# Mutating a minibinder against a putative pre-16S rRNA nuclease

The target is a putative pre-16S rRNA nuclease from Betaproteobacteria.

Target sequence: MNTLDQTDVPPHLQTFLAFDFGLKRTGVAVGNRLLRSAQAQATIKAEGAARLVAVQARIDAWRPDALVVGVPFHPDGVPHENTARARKFARQLHGCFGLPVFEVDERYSTTEALASGAKDADAEAACIILEQFLRGIS

Starting binder sequence: SMIAEAERLIKIAEELRAREHIEEYTGMSKEEFSDLIKVIKFLKAAAKRAIARGDKEKMEDARDSIKDAVKLVDSLEEKANAQ

This is the structural model for those sequences.
């Protein structure tokens, strides 16, 4: 497997871009390991190759050391309809850009963002994913 | 082959990027075309690595991504030519 669990994050990886995968919209956040904080970025409203073009632009802007992808599951851990698609997106990112990609098991992230009243729920979900990731590493 | 397909797409995207008024016709800026060309070059490199390693899963991933790029480039070419 060319994607990694968050328990195996080398210390030199400091800047991360995180994605909340959706079919037509992908939430984006950027964050730093030392600050353990995430910042919402404009949601990518594209799919297929156009989404990869938008990701390339974000990689150029932020020069992350690694990428993070939220993978949705039902609360009981049964695969969500988008579980396989999110994992394929993570493989695609690794294959295309050659950066380490970490998967985060996201549960209730979109609900939490909506409960907070966030206008861009996808971007806020990406922040939650990234902050969860950052809290889980040393 | 998917390598030949990626090479074909790069040439088309480069030609489209060079056209006058391409953003007006396609909705994609010259900078975005440059990013598209970068992505297709990365996909080509990923396909070459997967083939060299005999990694069937990576080969299928690369093939799927290149097929997505074909759809995008064909759509852009159709828009550019409709004017």
């Amino acid at each position: 497997m060319n994607t990694l669990d968050q328990t195996d994050v080398p210390p030199h990886l400091q800047t991360f871009l995180a994605f909340d995968f959706g079919l037509k919209r992908t939430g984006v956040a950027v964050g730093n390991r030392l600050l353990r904080s995430a910042q919402a970025q404009a949601t990518i409203k594209a799919e297929g190759a156009a989404r990869l073009v938008a990701v390339q632009a974000r990689i150029d802007a932020w020069r992350p050391d690694a990428l993070v992808v939220g993978v949705p599951f039902h609360p009981d851990g049964v695969p969500h309809e988008n579980t396989a698609r999110a994992r394929k997106f993570a493989r695609q990112l690794h294959g295309c850009f050659g950066l380490p990609v970490f998967e985060v098991d996201e549960r209730y992230s979109t609900t939490e963002a909506l409960a907070s009243g966030a206008k861009d729920a996808d971007a806020e979900a990406a922040c939650i994913i990234l902050e969860q990731f950052l809290r889980g590493i040393s | 082959s998917m390598i030949a397909e990626a090479e074909r797409l790069i040439k088309i995207a480069e030609e489209l990027r060079a056209r006058e008024h391409i953003e007006e016709y396609t909705g994609m800026s010259k900078e975005e075309f440059s990013d598209l060309i970068k992505v297709i070059k990365f996909l080509k490199a990923a396909a070459k690595r997967a083939i060299a390693r005999g990694d069937k899963e990576k080969m299928e991933d690369a093939r799927d991504s290149i097929k997505d790029a074909v759809k995008l480039v064909d759509s852009l070419e159709e828009k550019a030519n409709a004017q």

Every structure here, and every gain, loss or neutral effect, is a computational estimate rather than a measurement.

## D68→H + A69→I

Predicted affinity with D68→H + A69→I declines from the starting design, which remains our reference. On binder helix 4, D68 rests against target G48 and A49, and binder A69 grazes that same alanine. Larger side chains may crowd this close approach, but the variant cannot be placed reliably, and neither mutation can be blamed alone.

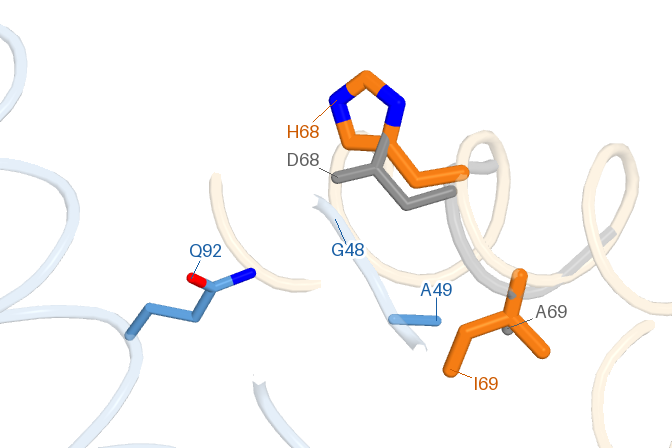
D68→H + A69→I overlaid on the reference pose near target G48, A49 and Q92, with old side chains gray, new ones orange and target residues blue. These views use one predicted model apiece and draw its polar contacts as dashes; the description keeps to bonds found in a majority of the models.

## F42→I + E57→D

The prediction for F42→I + E57→D is a loss of binding. In the reference, F42 on binder helix 3 lies against target C96 and F97, while E57 on helix 4 forms a salt bridge with target R91. The mutations reshape one side chain and shorten the other, but without a dependable pose their effects are unclear.

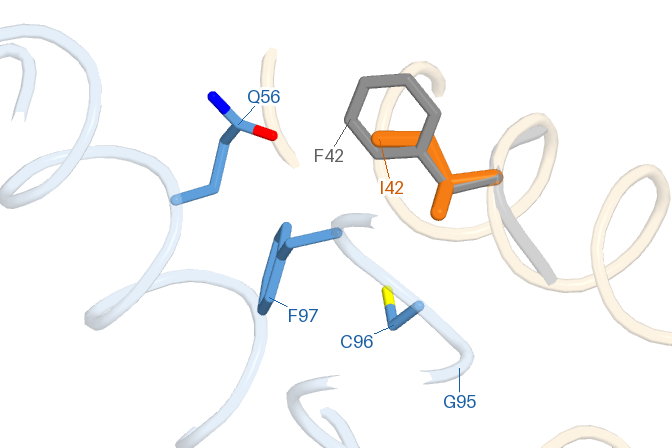
F42→I overlaid on the reference pose beside target Q56, G95, C96 and F97.

## E57→Q

For E57→Q, the computed call is better, and this variant becomes the reference. Glutamine keeps the length of glutamate without its charge, so it lies against target R91 but gives up the salt bridge. An amide may be cheaper to desolvate, although the contacts alone do not explain the gain.

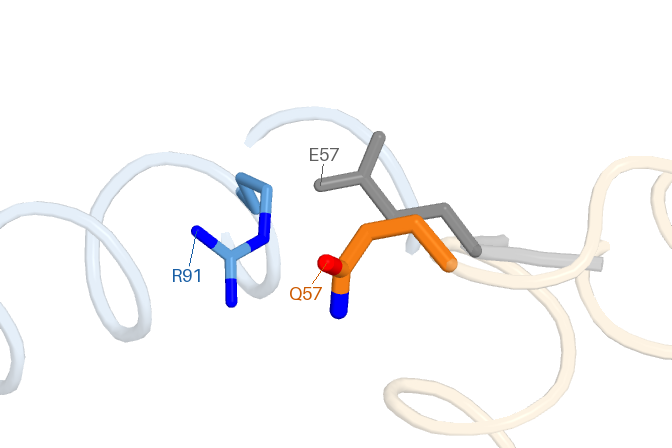
E57→Q beside target R91.

## E31→Q + K67→N

E31→Q + K67→N is predicted to favor binding, and both mutations join Q57 in the reference. They remove a charge from binder helices 3 and 4, respectively. Neither position keeps a stable contact with the target before or after, so the interface offers no direct explanation.

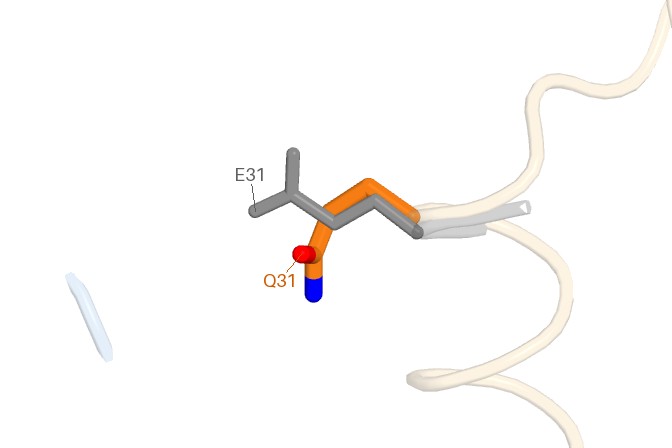
E31→Q, with no target residue near enough to draw.

## L43→I

The modelled verdict on L43→I is sharply reduced binding, so leucine stays. Binder L43, on helix 3, sits against target C96. Isoleucine is the same size but branches next to the backbone, and the variant has no well-defined placement. Shape therefore seems to matter here, at least among the present neighbors.

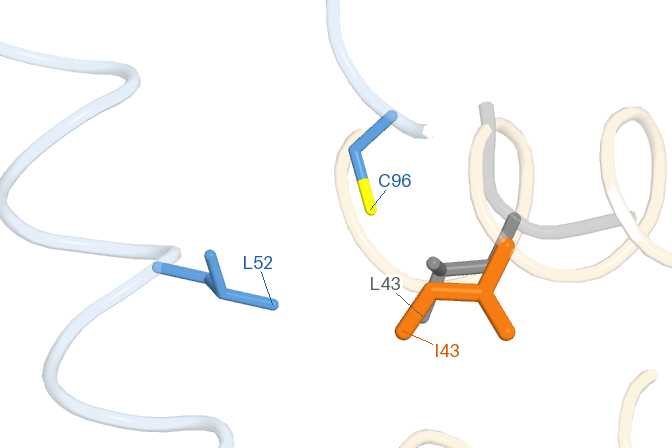
L43→I near target L52 and C96.

## S65→M + K71→D

With S65→M + K71→D in place, binding is expected to be much weaker than for the reference. On binder helix 4, S65 just brushes target Q92, and binder K71 has no lasting partner on the target. The variant's pose is uncertain, and this pair alone cannot separate the bulk of methionine from the charge reversal.

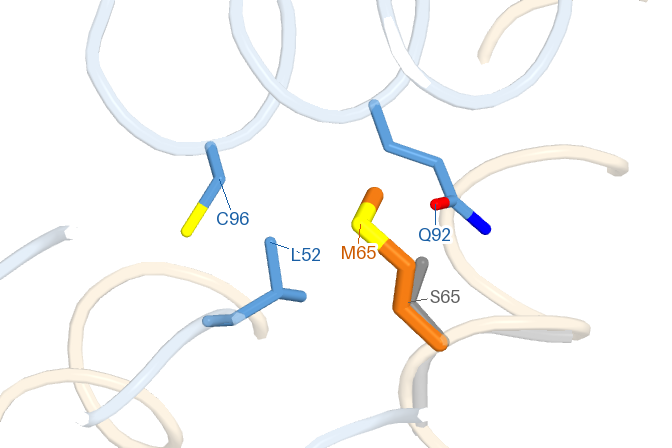
S65→M near target L52, Q92 and C96.

## Q57→F + A69→Q

Predicted affinity with Q57→F + A69→Q falls far below the reference. There, binder Q57 lightly touches target R91, and binder A69 skims target A49. Both replacements are larger and might have deepened those contacts, yet no convincing complex emerges. Either could be responsible.

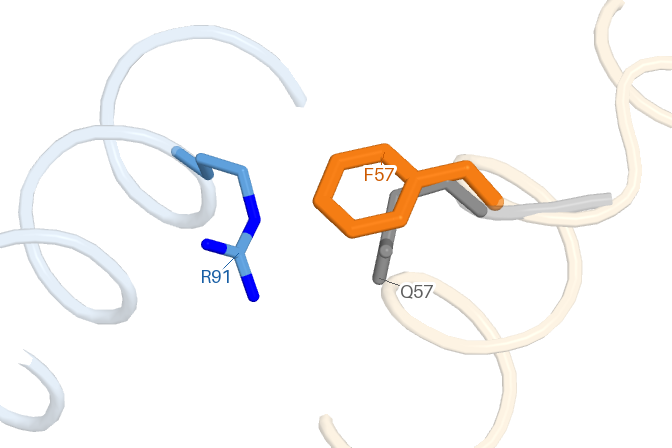
Q57→F overlaid on the reference pose beside target R91.

## S65→M

The computed binding call for S65→M alone is a large loss, again without a reliable pose. Methionine is thus enough to do the damage without K71→D. It replaces a small hydroxyl side chain beside target Q92 with a long nonpolar one, for which there is probably too little room.

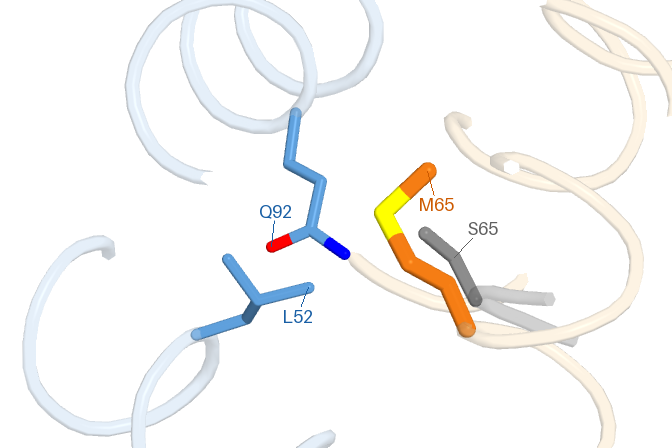
S65→M near target L52 and Q92.

## R49→K + Q57→E

R49→K + Q57→E comes out far worse in the prediction. Binder R49 just reaches target G95, whose backbone it hydrogen-bonds in the starting design, whereas lysine finds no steady contact. Binder E57 regains the salt bridge to target R91. Losing the reach of arginine may matter, but the variant also undoes an earlier gain, so the cost cannot be assigned to lysine alone.

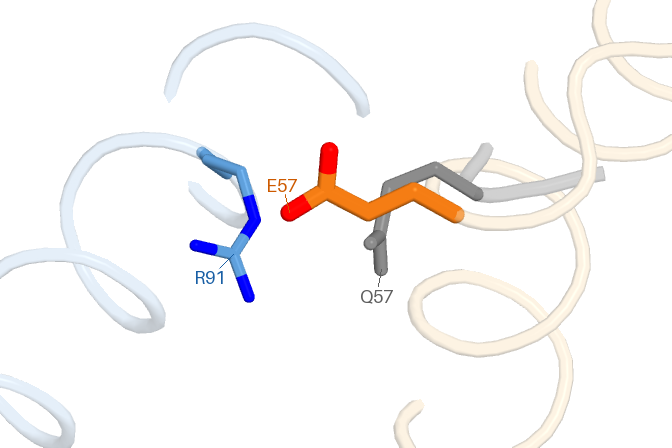
Q57→E beside target R91.

## F33→Y + F42→G

F33→Y + F42→G, both on binder helix 3, strongly favors binding in the model and gives the new reference. Position 33 has no steady target contact with either residue. At position 42, the ring that lay against target C96 and F97 is gone, and glycine only grazes target G95 and C96.

The neighbors are more telling. Binder V39 now reaches target C96 and binder A46 settles onto target G95, while binder D68 loses target A49. Removing the ring plausibly lets the helix sit closer, although no variant separates this from the tyrosine's contribution.

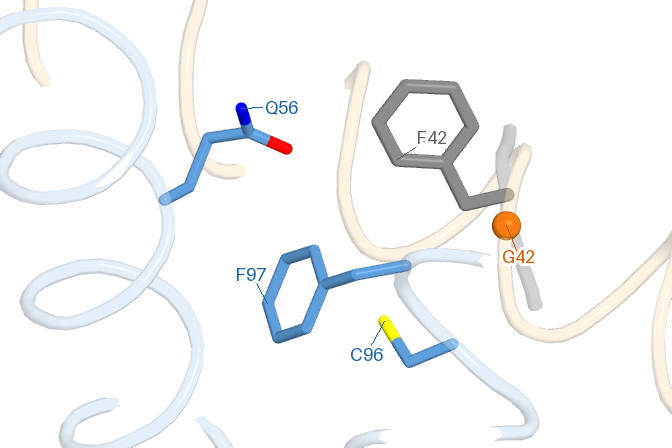
F42→G near target Q56, C96 and F97.

## A46→Q + D68→V

The predicted verdict on A46→Q + D68→V is greatly reduced binding, with no trustworthy pose. Both original residues face glycines: binder A46 meets target G95, and binder D68 meets target G48. Such packing against backbone probably leaves little space for a long glutamine or a branched valine, though their effects are not separated.

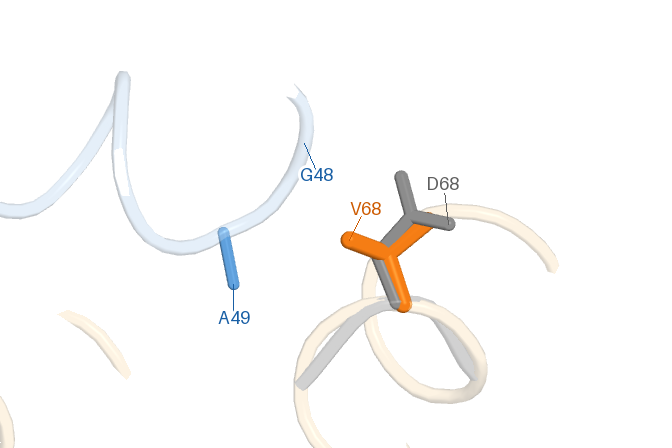
D68→V overlaid on the reference pose near target G48 and A49.

## E32→L + S65→Q

With E32→L + S65→Q, modelled binding is much weaker than for the reference. Binder position 32 only brushes target V53 either way. Binder S65 hydrogen-bonds to target Q92 in this reference, and glutamine trades that bond for packing against target L52 and Q92.

Binder K58 and D68 also pick up packing with target N2 and A49, respectively, so added contacts are no guarantee of improvement. Taken with S65→M, the result suggests that position 65 needs to stay small.

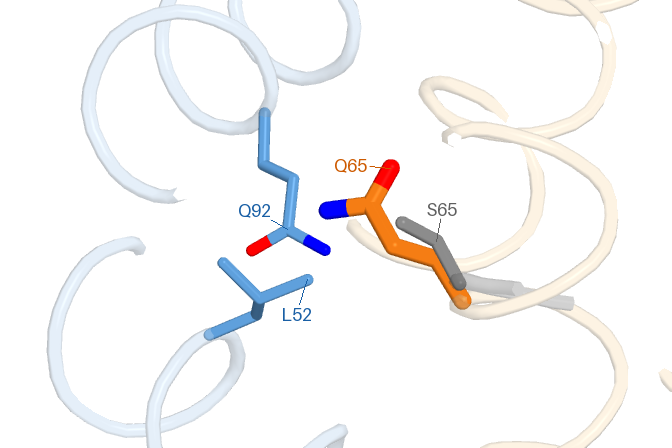
S65→Q near target L52 and Q92.

## L36→F + K38→Q

Predicted affinity with L36→F + K38→Q shows no real departure from the reference, and neither mutation is kept. Phenylalanine covers target V53 as leucine does. Glutamine keeps the contact with target Q56 but loses the salt bridge to target D60, and binder V39 slips off target V53 and Q56. Either these contacts are dispensable or the larger ring compensates.

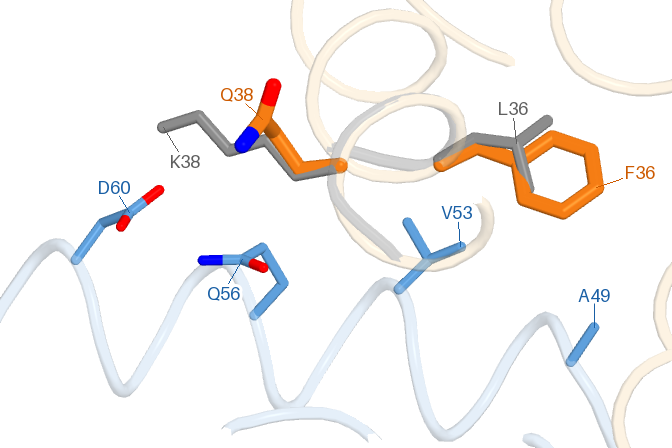
L36→F + K38→Q near target A49, V53, Q56 and D60.

## V39→A + Q57→L

The computed call for V39→A + Q57→L is a heavy loss of binding, and the variant cannot be positioned with confidence. Binder V39 nestles among target L52, V53, Q56, C96 and F97, so alanine would likely leave a hollow in the middle of the interface. Leucine also removes the polar amide beside target R91, which may contribute.

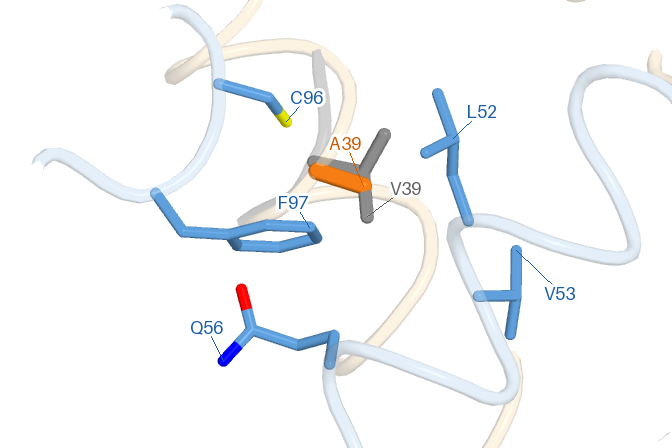
V39→A among target L52, V53, Q56, C96 and F97.

## L43→I alongside Y33 and G42

For L43→I on this reference, the prediction is essentially no difference, and leucine is retained. Its packing against target C96 gives way to light touches on target L52 and C96. The same mutation is very costly before F33→Y + F42→G, so the improved seating of helix 3 may make this position more forgiving.

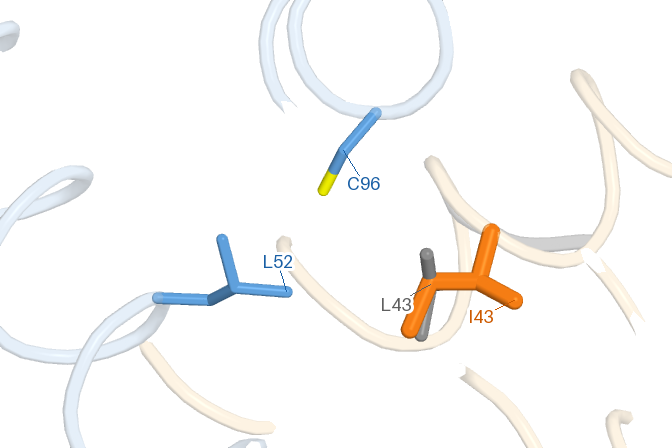
L43→I beside target L52 and C96.

## A69→M + L72→F

A69→M + L72→F, on the binding face of helix 4, has a neutral predicted influence and is not carried forward. Methionine makes fuller contact with target A49, phenylalanine covers target A49 and A50 as leucine does, and binder D68 loses target G48. This edge appears to accept extra hydrophobic bulk without rewarding it.

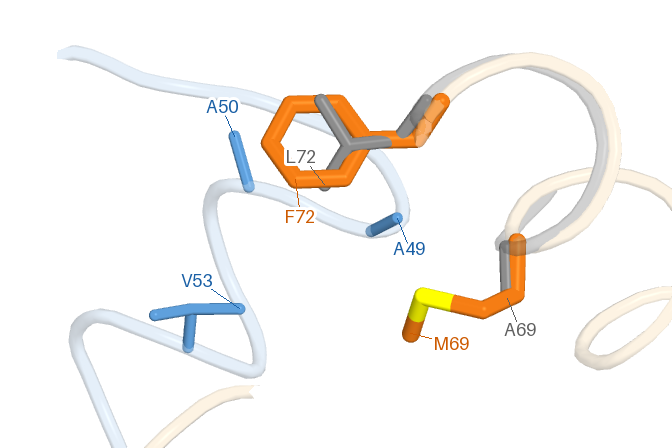
A69→M + L72→F near target A49, A50 and V53.

## H21→K + Q57→E

The modelled verdict on H21→K + Q57→E is roughly unchanged binding, so the reference stands. Binder position 21 lies in a loop and engages the target with neither residue. Glutamate keeps the packing against target R91 and adds a salt bridge, to no evident benefit. The earlier advantage of glutamine may depend on its surroundings.

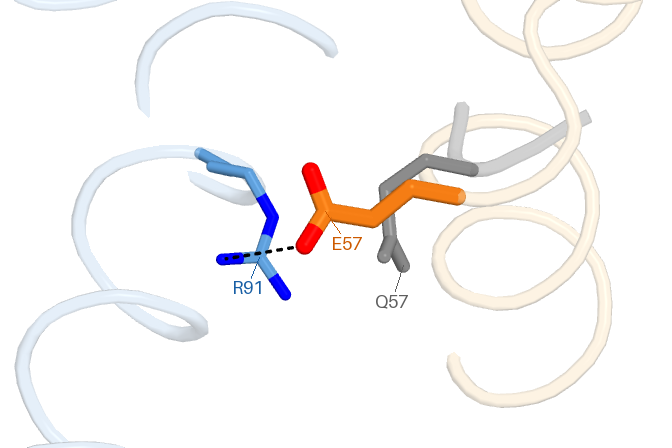
Q57→E next to target R91.

## Q31→E + A45→G

With Q31→E + A45→G in place, expected binding is about the same as for the reference, which stays. Neither of these helix 3 positions holds a target contact before or after. The restored charge and the glycine, usually unfavorable in a helix, appear to be tolerated together.

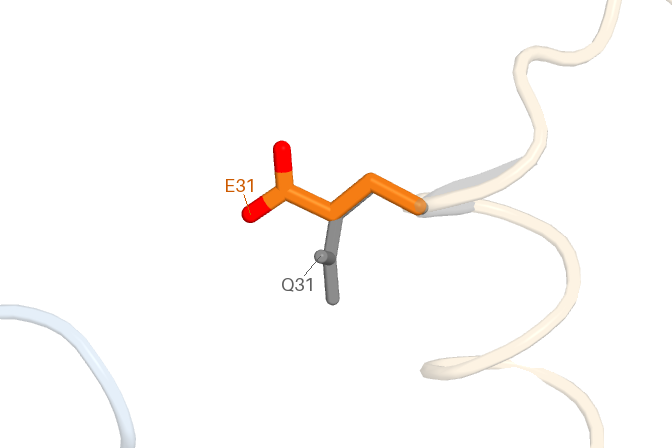
Q31→E, with no target residue close enough to show.

## E32→V

Predicted affinity with E32→V stays about level with the reference, and the mutation is not kept. Valine, like glutamate, only skims target V53, while binder D68 regains target A49. This tolerance suggests that S65→Q is the likelier cause of the loss with E32→L + S65→Q.

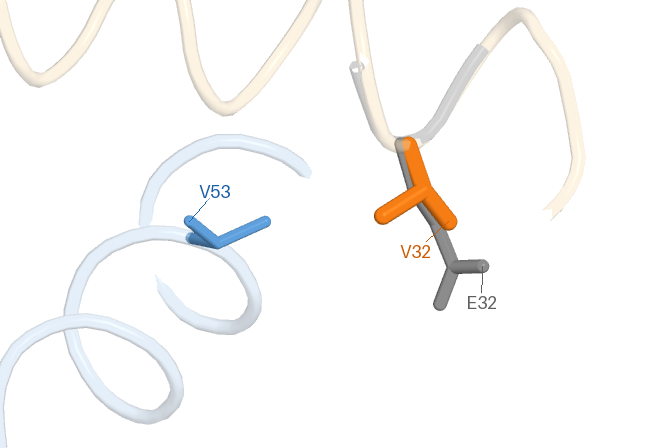
E32→V near target V53.

## The final design and what the target wants

The best design carries E31→Q + F33→Y + F42→G + E57→Q + K67→N. It is predicted to bind far better than the starting design, and its interface is modelled with confidence.

Final binder sequence: SMIAEAERLIKIAEELRAREHIEEYTGMSKQEYSDLIKVIKGLKAAAKRAIARGDKQKMEDARDSINDAVKLVDSLEEKANAQ

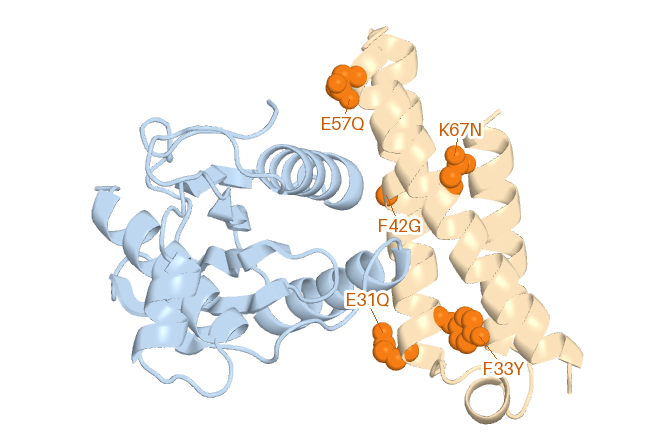
The final complex, with the target pale blue, the binder pale orange and side chains that differ from the start as orange spheres.

The predictions favor a helix seated closely on the largely hydrophobic patch of target L52, V53, C96 and F97. Binder V39 fills the center, flanked by hydrophobic residues at 36 and 43. Small residues, binder G42 and A46, appear to suit the approach to target G95, whose backbone hydrogen-bonds to binder R49. Binder D35 and K38 line target Q56.

On helix 4, the favored design keeps a small polar S65 bonded to target Q92. Binder Q57 lies against target R91, binder D61 and D64 form salt bridges with target R91 and K88, and binder K58 hydrogen-bonds to target N2, though no variant tests positions 58, 61 or 64. Binder D68 and a hydrophobic residue at 72 cover target G48 to A50.

The predictions argue against long side chains at binder position 65. Less directly, because the evidence comes from paired mutations, they also disfavor shrinking V39, enlarging A46, and replacing R49 or D68. Extra salt bridges and extra bulk at the edge bring no reliable predicted gain, and a close fit appears to matter more.